Nanobody variants against a hemerythrin-like protein

The target is a hemerythrin-like domain-containing protein from Candidatus Moranbacteria, possibly one domain of the full protein: MNREIIIELKDEHRRIITLLNEVDMNGSQEKVKELILALQGIVVQHLHKEDTLIYPELLHSKNESIIMLGNGFLHSMTEYSVIFVDVTRRILESTNQFDSLLKEDYKKIKDKIKDRIFIEEKALFPVYEGLGEKQL

The starting binder is a nanobody, numbered sequentially along its chain rather than by an antibody scheme: EVQLVESGGGVVQPGGSLRLSCVASRIILSYSLMAWYRQTPGNQRDWLATIFGGDNKFYADSVKGRFTVSRDNAKNTVYLQMNSLRPEDTALYYCRDWFRDYWGQGTLVTVSS

Predicted structure:
């Protein structure tokens, strides 16, 4: 039950990382835009799954520390979302070669997303899996 | 503004122990995801351990069983107890408030014969 959703989320993390790494901002703009559209699709579905399946269980826990962990991850997501939307929109709207600022901003959001994926797997997901065991 | 100050680094022989401290200001540690990283010259920072709440502690495989993270809320301090130190543990050690993305200045640990 809890392990099945975590397996799915980890698989989606691998796909997101693969797409992030395939983007070459110095390469074909058509290929970059194709990859960015794919990335937007999987990220939206991934976040929806976390919002509906993971976070409600954390926020309704009897353990104050677990509630605060869930809130911390949720509140920190606002910055990621704002930056992701801005950078991907600028990429998709570009009509000329990508300028150096956009390339730098892409690298920054790529690194931030990878960092978040890492800590979700090392902290958030283990805590969530522990809830299933204790509730049973 | 969050400030994190690491201390406790130094020179130690292989097999020895050190305890690192990370004193935090302007945050409540029990509500923060605190992490320890280390960095060798020319490399990225490697994650070592994470602590959140009293009982939520996670470790990299390379340090599991040798390193222990803990905190003292009264002192607003996170600790990294490092036992059975090896020369490859020589690095600059950082604490980080992950949610706010603040880093300390680092404290140097040297493990040499």

The site is mostly helical and spans two stretches of the target, Asn63 to Tyr80 and Lys112 to Val127. In the binder's CDR1, Tyr31 lies against target Met68, and Leu33 against Phe73 and Ile119. In CDR2, Phe52 covers target Ser65, Met68 and Leu69, while Phe58 covers Lys122, Ala123, Pro126 and Val127. Framework Trp47 meets target Phe118 and Lys122. In CDR3, Arg96 forms a salt bridge with target Asp115, Trp98 hydrogen-bonds to that aspartate amid Phe73, Arg116 and Ile119, and Phe99 rests on Gly72 and Phe73.

All structures and binding outcomes here are computational estimates, and none has been measured. Every change is to the binder, and each variant is compared with the baseline, the best design up to that point.

The first variant is Gly54Ser, in CDR2. Computed binding stays about level. Neither glycine nor serine keeps a steady contact with the target, so the added hydroxyl appears to have no partner. The starting design remains the baseline.

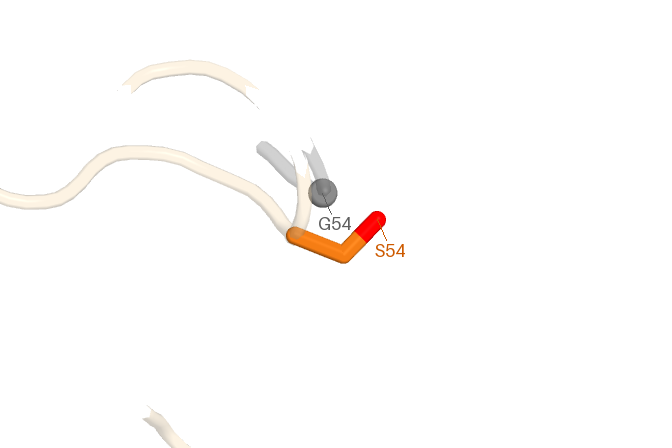
Gly54Ser, with no target residue near enough to draw; close-ups show the old side chain in gray, the new one in orange and target residues in blue. The close-ups each come from a single predicted structure, whose polar contacts are dashed; a bond that most other predictions lack is treated as absent in the text.

Trp98Met and Phe99Trp come together in CDR3, and computed binding goes down sharply. The variant cannot be placed on the target with confidence, so its contacts are unknown. Methionine lacks both the broad ring that Trp98 sets among target Phe73, Arg116 and Ile119 and the ring NH that can bond to Asp115. Tryptophan at 99 also adds bulk over target Gly72. Either could be costly, and neither is kept.

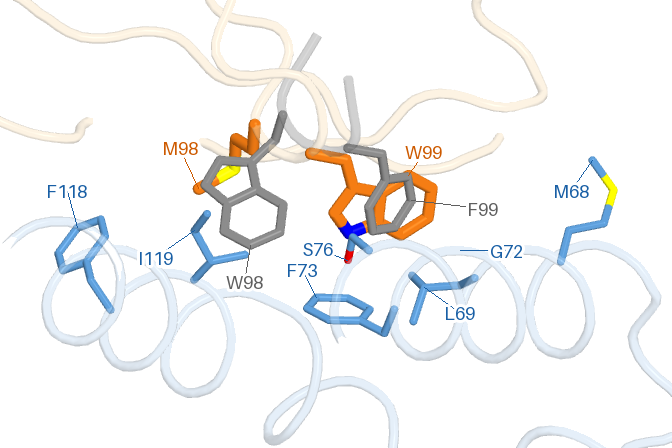
Trp98Met and Phe99Trp, with target residues including Gly72, Phe73 and Ile119.

The next variant combines Leu33Phe in CDR1 with Phe52Leu, Gly54Arg and Phe58Ile in CDR2. It is expected to reduce affinity greatly, and no reliable binding arrangement emerges. It enlarges the residue against target Phe73 and Ile119 while removing the rings over Leu69 and Pro126. The replacements at those contacts are still hydrophobic, which suggests that shape matters too, but no single change can be blamed.

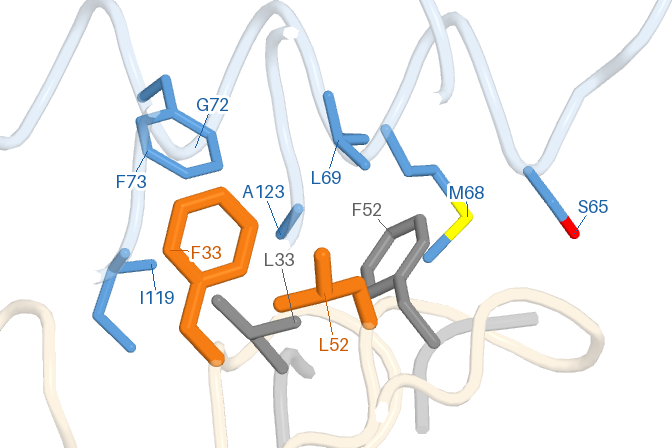
Leu33Phe and Phe52Leu, with target residues including Met68, Leu69, Phe73 and Ile119.

Gly54Pro leaves computed binding essentially unchanged. The proline only grazes target Ser65, where glycine made no lasting contact. The loop seems to accept a much stiffer residue here, and the baseline stays as it is.

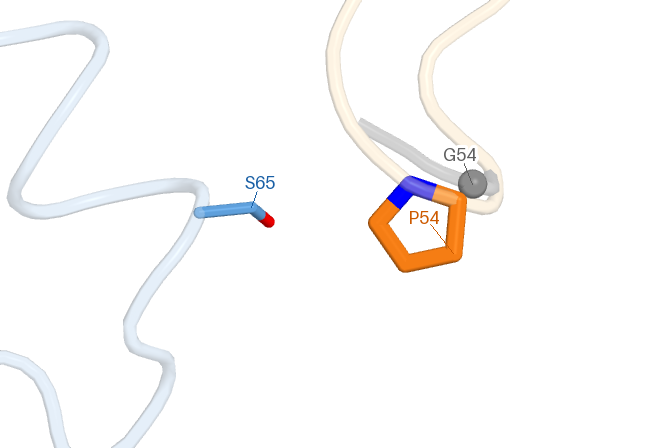
Gly54Pro beside target Ser65.

One position earlier, Gly53Thr is expected to reduce affinity. The glycine has no steady target contact to lose, and the variant's position on the target is uncertain, so contacts do not explain the result. A branched side chain may crowd the loop next to binder Phe52, or disfavor a backbone shape that glycine allows. Gly53 stays.

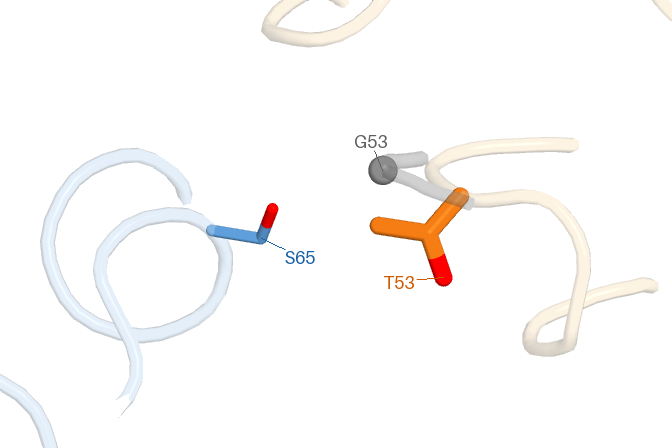
Gly53Thr beside target Ser65.

With Tyr31Gly in CDR1 and Phe99Tyr in CDR3, computed binding drops a long way. No dependable model of the complex results. Glycine removes the ring that lay on target Met68, and tyrosine adds a hydroxyl to the ring on Gly72 and Phe73. Burying a hydroxyl without a partner is generally costly, though this pair cannot show whether that happens here.

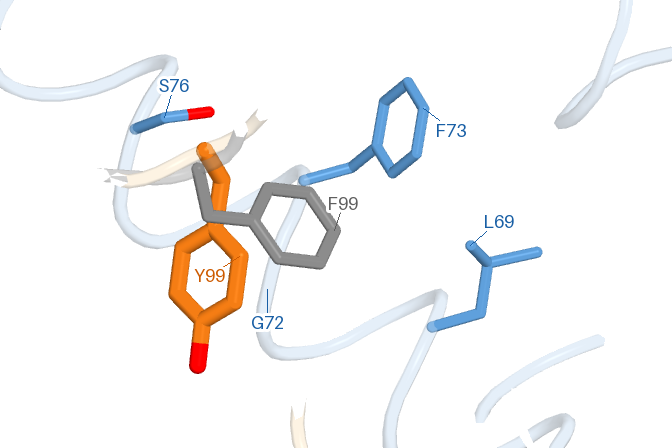
Phe99Tyr with target Leu69, Gly72, Phe73 and Ser76.

Tyr31Asn, Thr50Pro, Phe58Ile and Phe99Pro together are expected to reduce affinity severely. Again the binder finds no convincing placement. The variant loses the rings that met target Met68, Pro126 and Phe73, and replaces Thr50, which lightly touched Ile119 and Ala123. Proline restricts the backbone and cannot donate a backbone hydrogen bond, so CDR2 or CDR3 may also be distorted. The starting design is still the baseline.

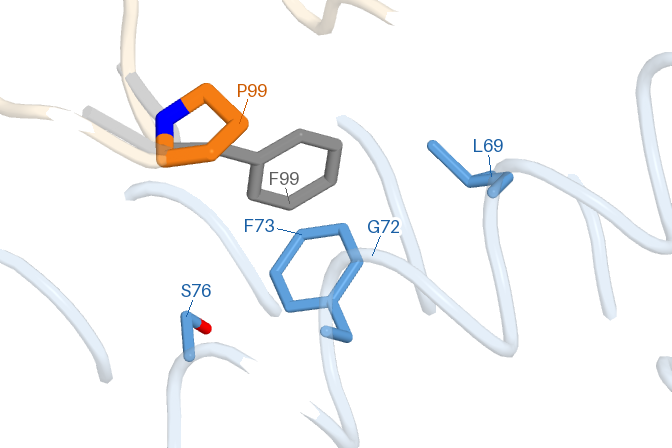
Phe99Pro, overlaid on the baseline complex, with target Leu69, Gly72, Phe73 and Ser76.

Gly54Pro returns alongside Lys57Ile, also in CDR2, and computed binding goes up substantially. Pro54 just brushes target Ser65, and position 57 has no steady target contact as either lysine or isoleucine. The neighboring binder Asn56 gains a contact with target Val127, which seems too little to explain so large a gain. Since Gly54Pro alone was neutral, Ile57 is implicated, by itself or with the proline, perhaps through the shape of the loop. This variant becomes the baseline.

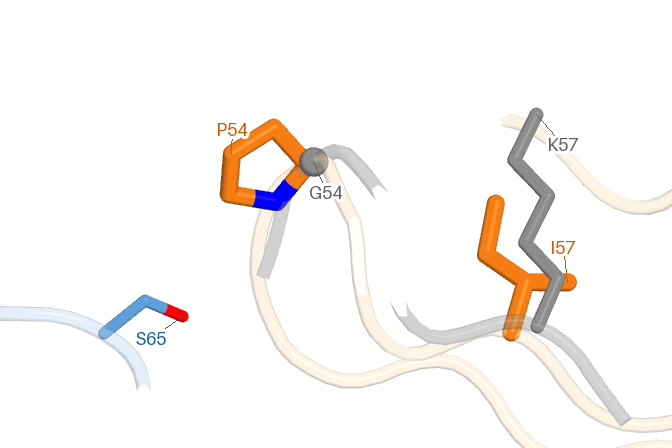
Gly54Pro and Lys57Ile, with target Ser65.

Ser30Arg and Leu33Arg in CDR1 are combined with Phe52Tyr and Phe99Tyr. Computed binding goes down steeply, and the complex cannot be modelled with confidence. Ser30 had no steady contact, but Leu33 lay against target Phe73, a nonpolar setting that probably suits a charged arginine poorly. The tyrosines add further polar groups near target Leu69 and Phe73. None of these changes is carried forward.

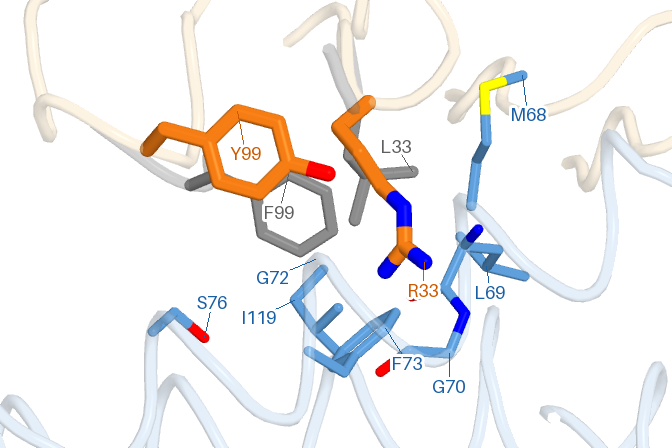
Leu33Arg and Phe99Tyr, overlaid on the baseline complex, with target residues including Leu69, Gly72, Phe73 and Ile119.

The CDR3 pair Trp98Val and Phe99Leu is expected to reduce affinity by a wide margin. Val98 reaches only target Ile119, giving up the contacts with Phe73, Asp115 and Arg116 and the hydrogen bond to Asp115. Leu99 still meets Gly72 and Phe73. Elsewhere, binder Tyr31 gains target Glu64 and Leu33 gains Leu69 and Ala123, while Phe52 loses Met68 and Phe58 loses Ala123. The space left by the tryptophan is the likeliest cause, although Leu99 may contribute.

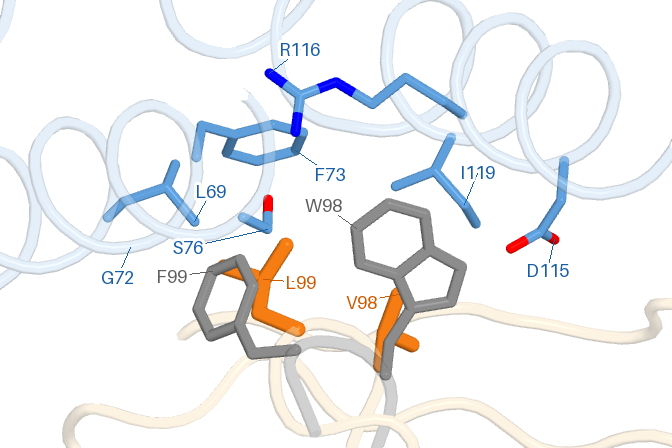
Trp98Val and Phe99Leu, with target residues including Phe73, Asp115, Arg116 and Ile119.

For Tyr31Ser with Phe52Tyr, computed binding goes down. Ser31 hardly reaches target Met68, which the tyrosine lay against. Tyr52 keeps Met68 and Leu69 and adds a hydrogen bond to the Leu69 backbone, and binder Leu33 picks up target Ala123. A new hydrogen bond need not be a net gain, since its partners must first shed water. The loss could come from either change, and the baseline holds.

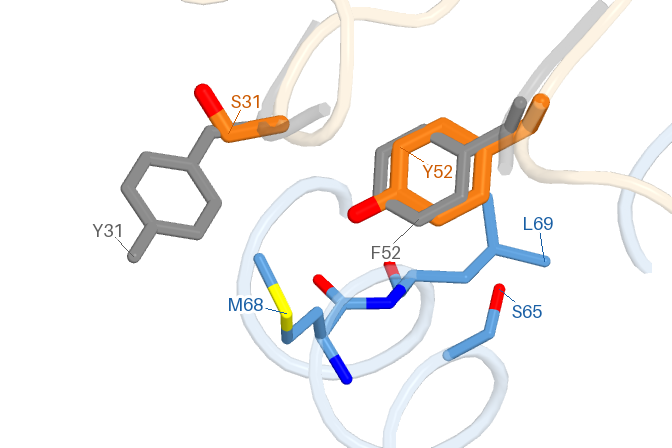
Tyr31Ser and Phe52Tyr with target Ser65, Met68 and Leu69.

Phe99Trp on its own is expected to reduce affinity markedly. The larger ring keeps target Gly72 and Phe73 and extends to Leu69, but binder Trp98 loses its contact with Phe73. Gly72, having no side chain, offers a flat patch of helix that phenylalanine seems to fit well, whereas tryptophan appears to disturb its neighbor. This change may also account for much of the earlier loss when it was paired with Trp98Met.

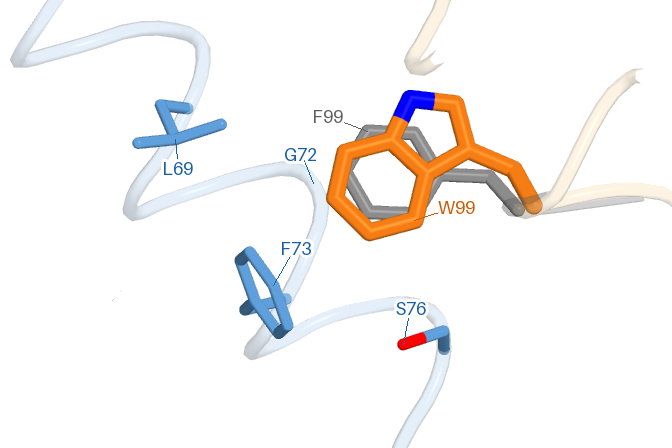
Phe99Trp with target Leu69, Gly72, Phe73 and Ser76.

With Phe58Asn in CDR2, computed binding goes up. In the baseline the ring lies on target Ala123, Pro126 and Val127, whereas asparagine sits against Lys122 and hydrogen-bonds to its backbone. Binder Leu33 gains target Ala123, Trp47 gains Ile119, and framework Tyr37 forms a hydrogen bond to Asp115. Binder Asn56 leaves Val127, and Trp98 packs less against Asp115 while keeping its hydrogen bond. The smaller, polar residue may let the binder settle more closely on this helix. Asn58 joins the baseline.

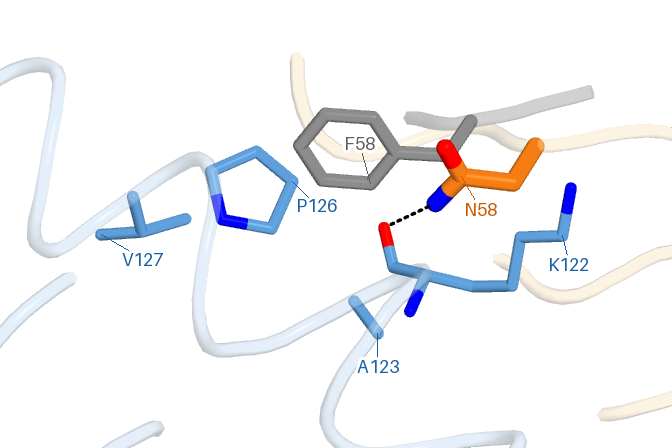
Phe58Asn with target Lys122, Ala123, Pro126 and Val127.

The following variant carries Ile28Pro, Tyr31Gly, Asn58Phe and Trp98Phe. Computed binding falls heavily. Position 28 stays out of contact, and Gly31 scarcely touches target Met68. Phe58 returns to Ala123, Pro126 and Val127, giving up the bond to Lys122. Phe98 keeps Phe73, Arg116 and Ile119 but cannot hydrogen-bond to Asp115. Binder Tyr37 also loses its bond to Asp115, Trp47 loses Ile119, and Asn56 trades a bond to the Ala123 backbone for contact with Val127. Undoing Phe58Asn probably explains part of the drop, and the weaker hold on Asp115 may add to it.

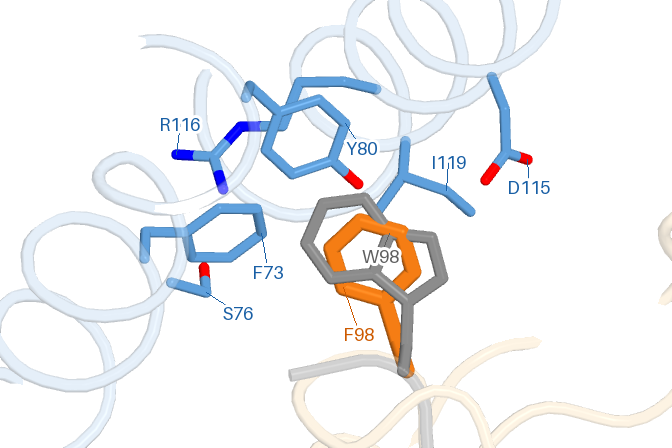
Trp98Phe with target residues including Phe73, Asp115, Arg116 and Ile119.

Leu29Ile and Tyr31Asn in CDR1, with Pro54Asn and Asn56Leu in CDR2, are expected to enhance affinity. Positions 29 and 54 have no steady target contact before or after, and Asn31 only skims Met68. Leu56 exchanges the hydrogen bond to the Ala123 backbone for packing against target Ser65, Ile66 and Leu69. Binder Phe52 regains Ser65, while Tyr37 loses Asp115 and Trp47 loses Ile119. A leucine on this largely nonpolar patch is the most plausible source of the gain, though it is not tested alone. The whole set enters the baseline, which suggests that neither Tyr31 nor Pro54 is essential.

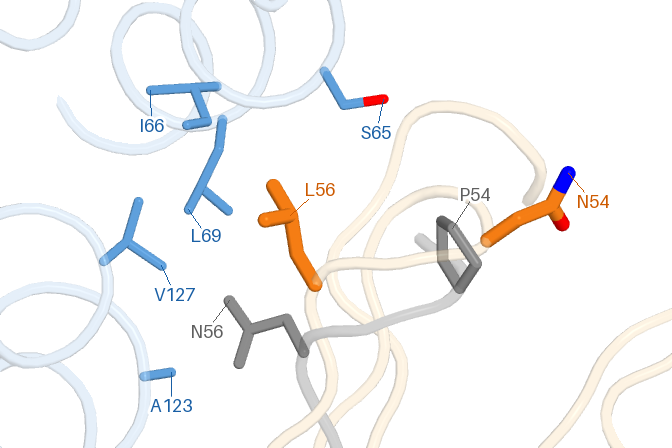
Asn56Leu and Pro54Asn with target Ser65, Ile66, Leu69, Ala123 and Val127.

Gly53Arg, Asp55Glu and Leu56Gly in CDR2 come with Asp101Trp in CDR3, and computed binding goes down dramatically. Arg53 packs against and hydrogen-bonds to target Ser65, which glycine only grazed. Trp101 meets Tyr80 and Lys112, where aspartate just brushed the lysine, and binder Asn31 gains Met68. However, Glu55 loses the faint contacts with Asn63 and Ser65, Gly56 abandons the leucine's patch, and binder Trp98 loses Phe73, Arg116 and its bond to Asp115. New contacts at the edges apparently cannot offset these losses, and the variant is set aside.

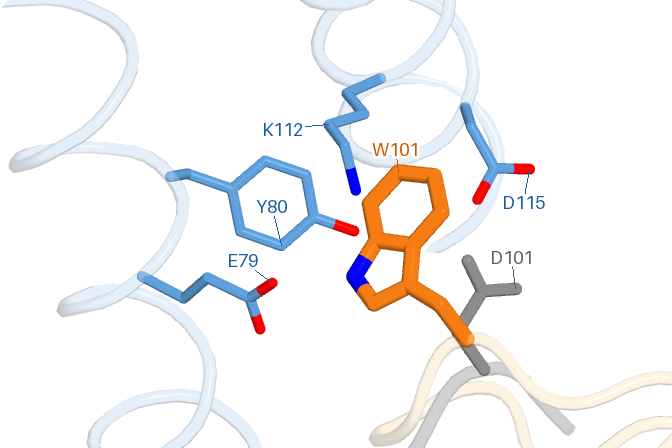
Asp101Trp with target Glu79, Tyr80, Lys112 and Asp115.

Leu56Ile makes no appreciable difference to computed binding. Isoleucine covers the same target Ser65, Ile66 and Leu69, so this patch seems to accept either branching pattern. The baseline keeps Leu56.

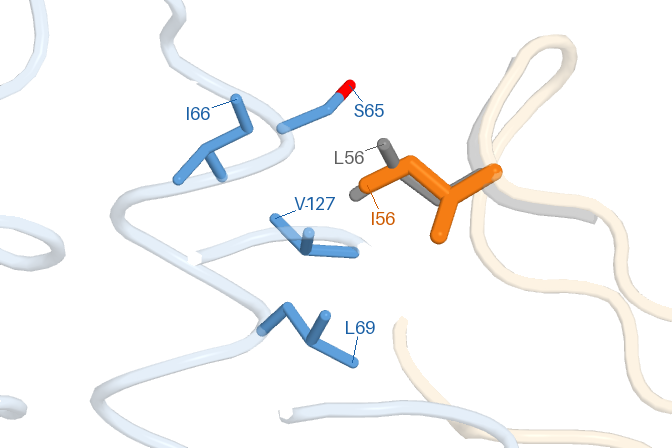
Leu56Ile with target Ser65, Ile66, Leu69 and Val127.

The best design overall carries Leu29Ile, Tyr31Asn, Gly54Asn, Asn56Leu, Lys57Ile and Phe58Asn relative to the start. Its interface is modelled with confidence, and its computed binding is far stronger than the starting design's.

Its sequence is: EVQLVESGGGVVQPGGSLRLSCVASRIIISNSLMAWYRQTPGNQRDWLATIFGNDLINYADSVKGRFTVSRDNAKNTVYLQMNSLRPEDTALYYCRDWFRDYWGQGTLVTVSS

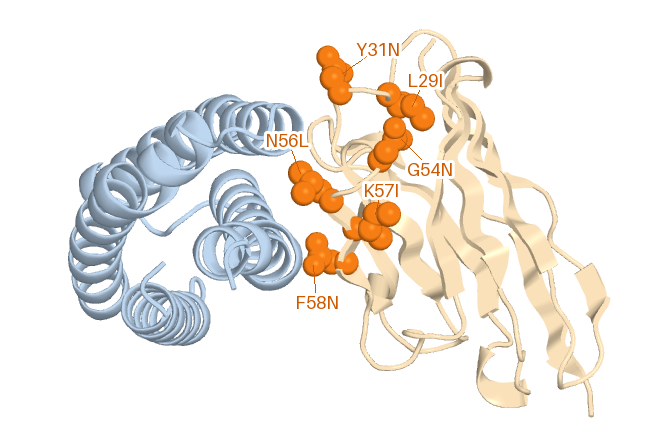
The final complex, with the target in pale blue, the binder in pale orange and side chains that differ from the start as orange spheres.

Against this target, the predictions favor a closely fitted hydrophobic center with a few polar anchors. In CDR3, that means tryptophan at 98 to meet target Phe73, Arg116 and Ile119 and bond to Asp115, and phenylalanine at 99 over Gly72 and Phe73. Leu33 on target Phe73 and Ala123 and Phe52 on Ser65, Met68 and Leu69 extend this surface, though neither is changed alone. Arg96, paired with target Asp115, and Trp47, on Phe118 and Lys122, persist without being varied.

In CDR2, the predictions favor leucine or isoleucine at 56 against target Ile66 and Leu69, a small polar asparagine at 58 beside Lys122, and isoleucine at 57 for reasons the contacts leave unclear. Position 54 tolerates several residues. They disfavor tryptophan at 99, threonine in place of Gly53, and combinations that shrink Trp98, put a charge at 33, add a hydroxyl at 52 or 99, or gain contacts at the rim while loosening Trp98.